The site on LYR motif-containing protein 2 poses a problem of mixed chemistry. Its helices display leucines, methionines and aromatic rings among acidic and basic side chains, so a binder has to cover greasy surface without stranding a charge. The effects on binding described here may be plausible, but they and the structures are computed, not measured.

Target: MAASRLPPAALTLKQFMRRQQVLLLYRKILRAIRQVPSDSDRKYLQDWAREEFKRNKSATEEDTIRMMITQGNMQLKELERTLALANS

Starting design, a 92-residue helical minibinder: MVTPEELLKLYSEIPKLYREVIQIVVDNGDLTEDQVDSLFKKVKKKLKKLAEEGSNPGFSPSFLDLFGKRTLKFFEVQLRILFYARRARRAQ

Computed backbone of the complex, before any changes:
């Protein structure tokens, strides 16, 4: 019996949801970075965030993905705080 | 691999020091770029200490080299954004 087009059976619902959380989080981070006024600083942070996302996208281990979400949430909060202070 | 608890400990200590530097920059409008850099050195030093004290698997040198350097760079760029934004406002 041949299974031909199934996604890897190793992805659980939990793993899939965590990957979606990582994606959403990095989209939020990129959105916040768009508020950076300096073009060179904005581009640097965009490149930084994209590299972080690429590294995290390949993660399959649930504890690793959870750590990445925790890290990203903290990074987003600090970025938003800094931008609020810089623009005030 | 680093546990969530160990990651939270790292991120609770490093962001705390970063926030202290931010507050000093906000409260002291006459700081020079070199003075701000010296303040941020304390954040870098703390991260290195965590790497050295973290002989446990969660804070291995390779982990801190991978996550710590990128996190420090992230904060360093943001501190620079804050410093120059506030300095430009004082020059008005």
């Amino acid at each position: 019996m041949a299974a031909s087009r199934l996604p890897p059976a190793a992805l659980t619902l939990k793993q899939f949801m965590r990957r979606q959380q990582v994606l959403l989080l990095y989209r939020k981070i990129l959105r916040a970075i768009r508020q950076v006024p300096s073009d060179s600083d904005r581009k640097y942070l965009q490149d930084w965030a994209r590299e972080e996302f690429k590294r995290n996208k390949s993660a399959t281990e649930e504890d690793t993905i959870r750590m990445m979400i925790t890290q990203g949430n903290m990074q987003l909060k600090e970025l938003e705080r800094t931008l609020a202070l810089a623009n005030s | 691999m680093v546990t969530p608890e160990e990651l939270l400990k790292l991120y609770s200590e490093i962001p705390k020091l970063y926030r202290e530097v931010i507050q000093i920059v906000v409260d002291n409008g006459d700081l020079t770029e070199d003075q701000v850099d010296s303040l941020f050195k304390k954040v870098k030093k703390k991260l290195k200490k965590l790497a050295e004290e973290g002989s446990n698997p969660g804070f291995s040198p390779s982990f801190l080299d991978l996550f710590g350097k990128r996190t420090l760079k992230f904060f360093e760029v943001q501190l620079r954004i804050l410093f120059y934004a506030r300095r430009a406002r004082r020059a008005q």

Mutations always refer to the binder, which meets the target mainly through helices 1 and 3. The baseline is the best design so far.

## Trial 1: positions 8, 11 and 78

L8M/Y11F/Q78L is predicted to outperform the starting design. On helix 3, Q78 hydrogen-bonds to target T82 and the backbone of L79; leucine gives up those bonds and packs against target E78 and L79. On helix 1, M8 shifts from target T70 to R66 and M67, while F11 keeps target Q71 but loses M74. Nonpolar packing may be worth more here than the lost bonds, though no single mutation can be credited. All three carry forward.

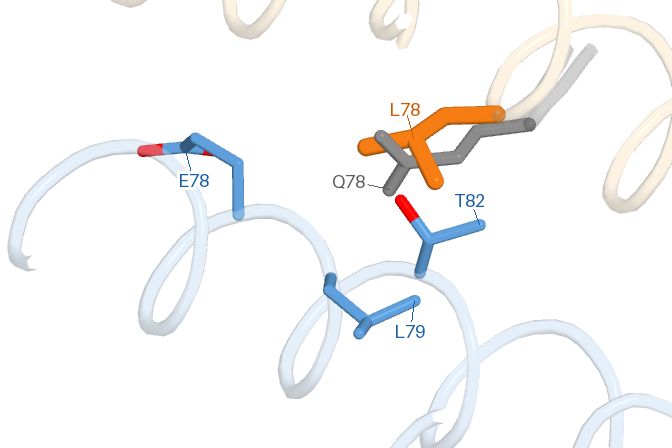
Q78L beside target E78, L79 and T82, with the old side chain gray, the new one orange and target residues blue. Throughout, dashed lines are the polar contacts of just the one model drawn; the text follows the consensus of the predictions, so the two can differ.

## Trial 2: positions 78 and 85

Against the baseline, L78E/A85E likely loses heavily on binding. No reliable complex emerges. L78 had rested on target E78 and L79, and A85 on target A86, so I suspect the cost lies in burying carboxylates, one of them beside another acid.

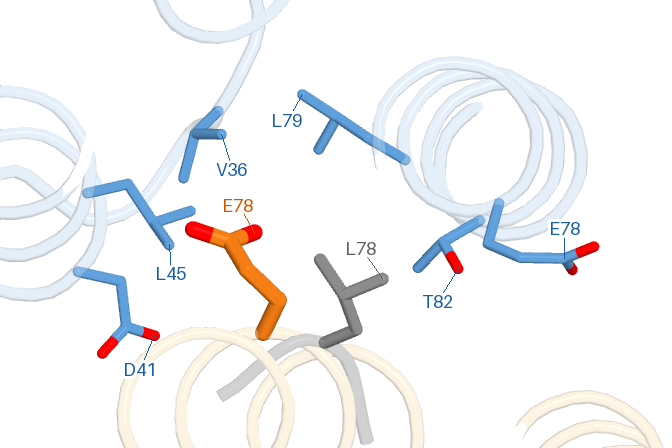
L78E, laid onto the earlier pose, among target V36, D41, L45, E78, L79 and T82.

## Trial 3: positions 66 and 78

Introducing L66E/L78Y leaves predicted affinity about unchanged. Y78 retains the leucine's partners, reaches target T82 and hydrogen-bonds to target Q75. E66, however, loses the contact with target R55 and forms no lasting salt bridge. Position 78 evidently has room for a ring, although a gain there could mask a loss at 66. The baseline stands.

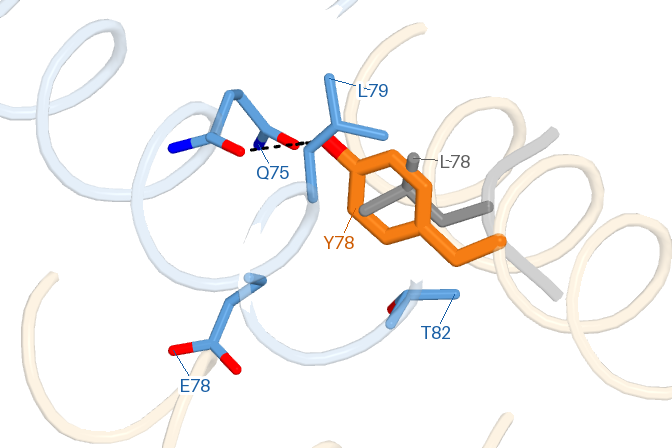
L78Y with target Q75, E78, L79 and T82.

## Trial 4: positions 18 and 66

What Y18L/L66R produces is much weaker predicted binding. L18 still touches target E78 but cannot make the tyrosine's hydrogen bond to target T82. R66 replaces packing against target R55 with a nearby like charge. Either could account for the drop.

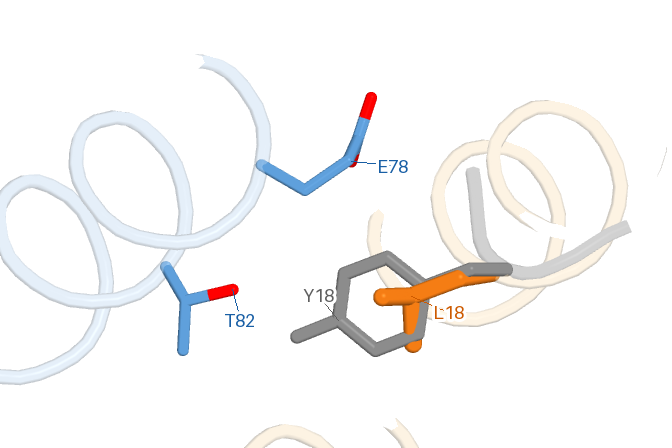
Y18L near target E78 and T82.

## Trial 5: positions 11, 74 and 80

Per the model, F11P/F74W/R80T probably impairs recognition severely. Without a credible pose, I can only reason from the old contacts. Proline may distort helix 1 where F11 meets target Q71, tryptophan may overfill the space F74 occupies among target L45, W48 and Q75, and threonine cannot keep R80's salt bridge to target D41.

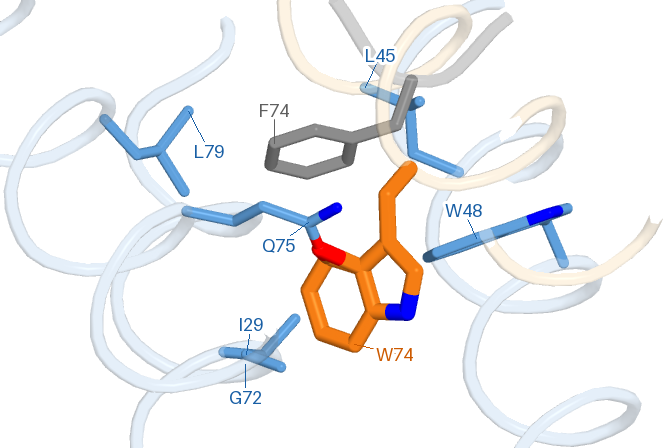
F74W amid target I29, L45, W48, G72, Q75 and L79.

## Trial 6: positions 75 and 81

F75I/I81V falls far short of the baseline in the prediction. Again the binder finds no convincing placement. F75 had lain against target Q75 and E78, and I81 against target V36, D41 and T82. Both replacements are smaller, suggesting lost packing, but this trial cannot apportion the blame.

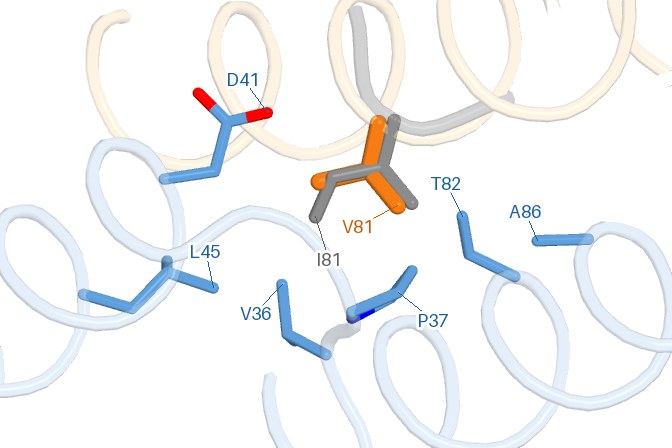
I81V among target V36, P37, D41, L45, T82 and A86.

## Trial 7: positions 58 and 73

Compared with the baseline, G58Y/K73V likely loses on binding. In the binder's loop, G58 makes a backbone hydrogen bond to target T64; tyrosine loses it and only grazes target E61 and T64. V73 still packs on target Y44, so the loop, which may need glycine's flexibility, is the likelier culprit.

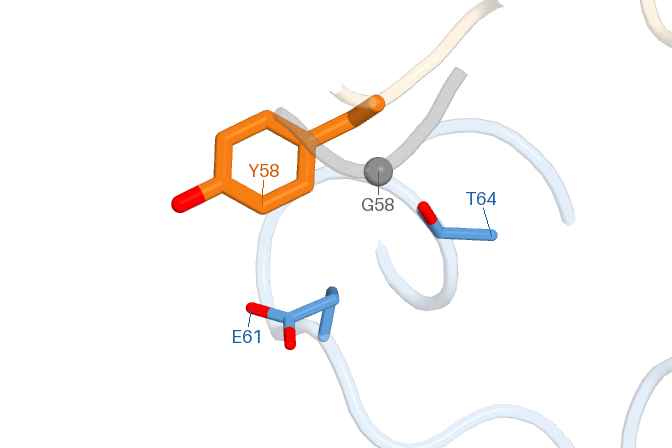
G58Y next to target E61 and T64.

## Trial 8: positions 19 and 70

Introducing R19P/R70K lowers predicted affinity. P19 forfeits the salt bridge to target E78 and may strain helix 1. K70 keeps the bridge to target E52 but loses arginine's hydrogen bonds with target W48 and its packing on W48, E51 and E52. Charge alone seems an incomplete substitute for guanidinium, though the proline confounds the comparison.

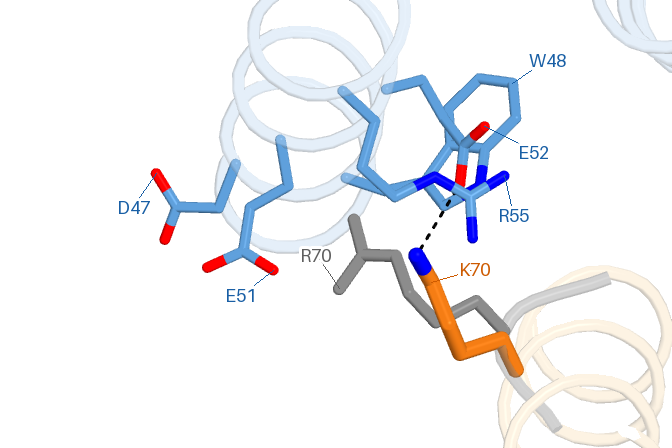
R70K with target D47, W48, E51, E52 and R55.

## Trial 9: positions 63 and 75

F63V/F75H yields weaker modelled binding. F63 covers target T64, M67 and M68 in this baseline, whereas valine makes no persistent contact. H75, smaller and more polar than phenylalanine, leaves target Q75 and scarcely reaches E78. Both replacements of F75 have now accompanied a loss, hinting that its ring matters.

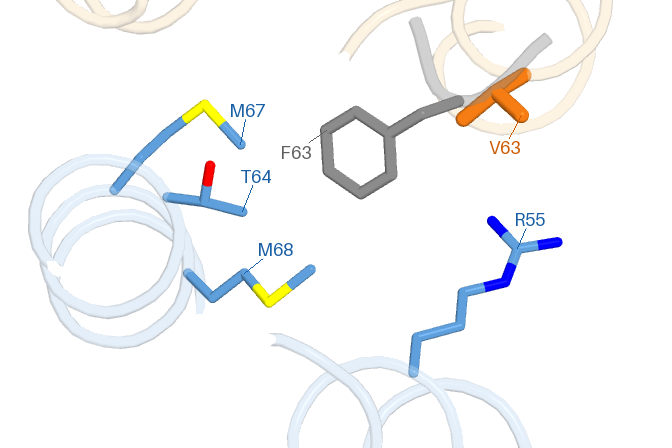
F63V near target R55, T64, M67 and M68.

## Trial 10: positions 81 and 89

According to the model, I81V/R89K probably enhances recognition. V81 keeps target V36 and D41 while releasing T82. K89 hydrogen-bonds to the backbone of target N87 and S88, where arginine used L85, A86 and S88. Nearby, binder L82 gains target A86, and binder R86 bonds to the backbone of target L85, so this end of helix 3 may seat better. Both mutations carry forward, and valine's acceptance here points toward F75I as the trouble in trial 6.

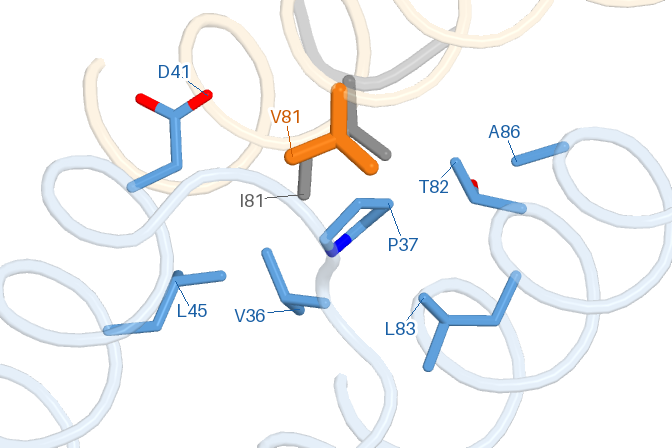
I81V surrounded by target V36, P37, D41, L45, T82, L83 and A86.

## Trial 11: positions 77 and 81

V77M/V81I is computed to underperform the baseline by a wide margin. M77 touches the same target residues as valine: D41, Y44 and L45. I81 trades target D41 for T82, and the contacts just gained by binder L82 and R86 disappear. Since isoleucine served in earlier baselines, I suspect the longer methionine, alone or with it, crowds the interface.

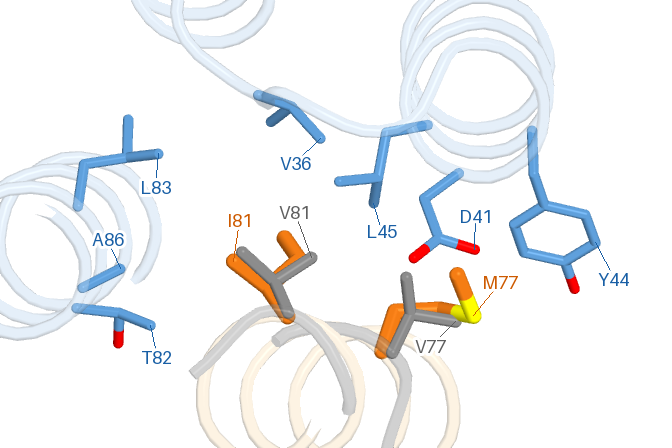
V81I and V77M against target V36, D41, Y44, L45, T82, L83 and A86.

## Trial 12: positions 82 and 89

Against the baseline, L82F/K89F likely loses badly on binding. F82 adds target T82 to the leucine's partners, L85 and A86, but binder I22 loses target R81 and L85, as though the ring pushes helix 1 away. F89 lies on target A86 and N87, with no side-chain donor for the backbone bonds lysine made.

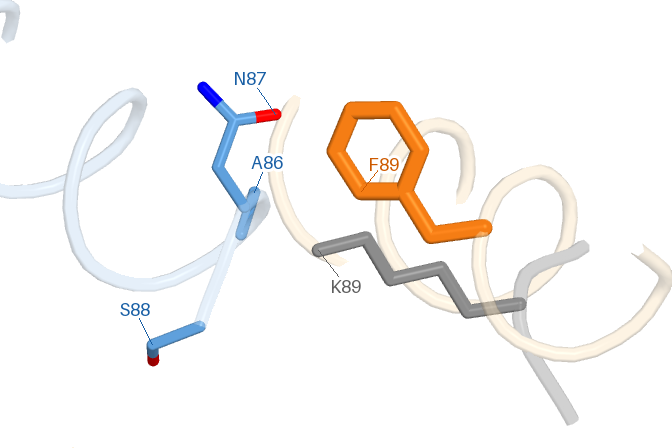
K89F beside target A86, N87 and S88.

## Trial 13: positions 73 and 74

Introducing K73W/F74H sharply reduces predicted affinity. No trustworthy pose remains. Tryptophan adds bulk where K73 met target Y44, and histidine brings polarity to F74's largely hydrophobic seat by target L45 and W48. Together with trial 5, this suggests a preference for phenylalanine, though neither trial isolates it.

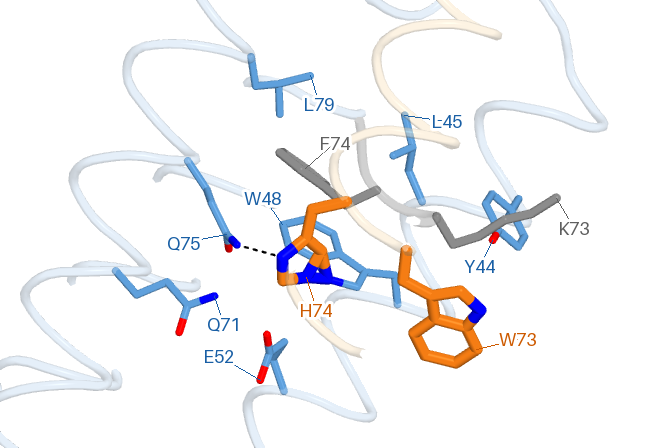
F74H and K73W with target Y44, L45, W48, E52, Q71, Q75 and L79.

## Trial 14: positions 15 and 73

The expected result of P15D/K73R is far weaker binding. P15 packs on target M74 and E78. Aspartate leaves M74 and pairs with target R81, but sits close to the like charge of E78, whose salt bridge to binder R19 breaks. R73 abandons target Y44 to pair with E51. The new ion pairs apparently fail to repay what they displace.

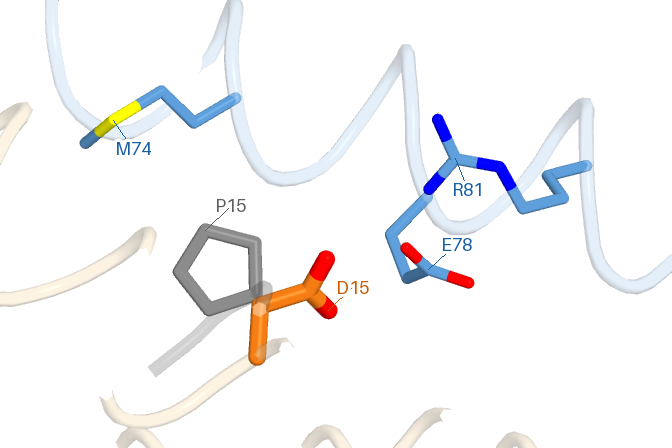
P15D near target M74, E78 and R81.

## Trial 15: positions 63 and 76

Per the model, F63E/E76K probably improves recognition. Neither position holds a steady target contact before or after; F63 no longer shows the packing seen in trial 9. Helix 1 adjusts, with P4, M8 and S12 picking up target D63, M67 and M74 respectively, while other contacts lapse. The contacts offer no clear explanation, and the effect may be indirect. Both mutations carry forward.

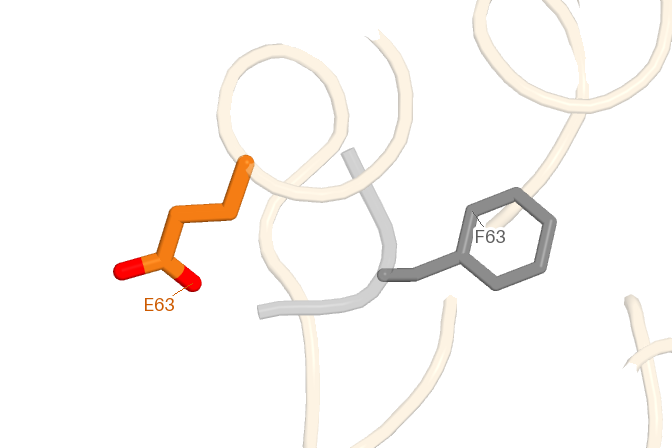
F63E, with the old binder laid onto the new pose and no target residue close enough to draw.

## Trial 16: positions 5 and 34

E5A/D34K roughly matches the baseline in predicted binding. These positions, on helices 1 and 2, make no lasting target contact in either design, which probably explains the indifference to their charge. Neither mutation is kept.

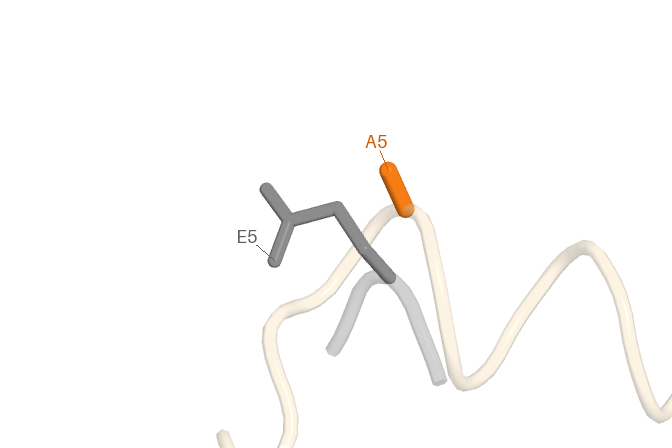
E5A, with no target residue close enough to draw.

## What the target wants

The best design comes from trial 15 and carries L8M/Y11F/F63E/E76K/Q78L/I81V/R89K. It is predicted to bind far better than the start, with a confidently modelled interface.

Final design: MVTPEELMKLFSEIPKLYREVIQIVVDNGDLTEDQVDSLFKKVKKKLKKLAEEGSNPGFSPSELDLFGKRTLKFFKVLLRVLFYARRAKRAQ

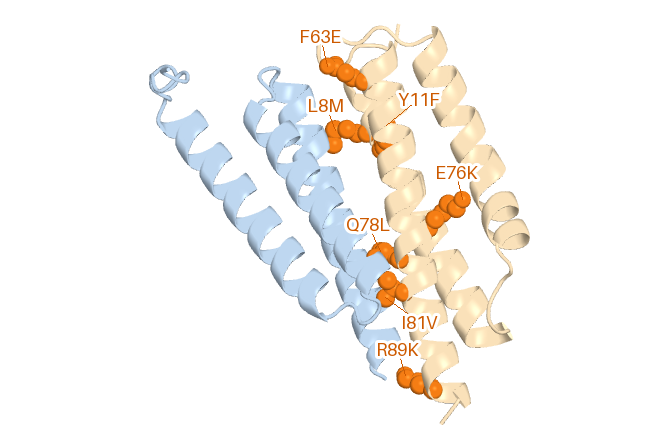
The final complex, with the target pale blue, the binder pale orange and side chains that differ from the start as orange spheres.

The predictions favor a closely fitted nonpolar face on helix 3: phenylalanine at 74 against target L45 and W48, another at 75 against target Q75 and E78, leucine or perhaps tyrosine at 78, valines at 77 and 81, and leucine at 82. On helix 1, M8, F11 and P15 cover the target's stretch from M67 to M74.

Around that core, they favor keeping specific polar partners: binder Y18 with target T82, R19 with target E78, R70 with target W48 and E52, R80 with target D41, and lysine at 89 with the target's terminal backbone. Binder K73 rests on target Y44, and G58 is best left in the loop.

They disfavor acids beside target E78, a positive charge at binder 66 facing target R55, new helical prolines, smaller residues at 75 and extra bulk at 74, 77 or 82. Because every trial changes several residues, each of these preferences remains an inference.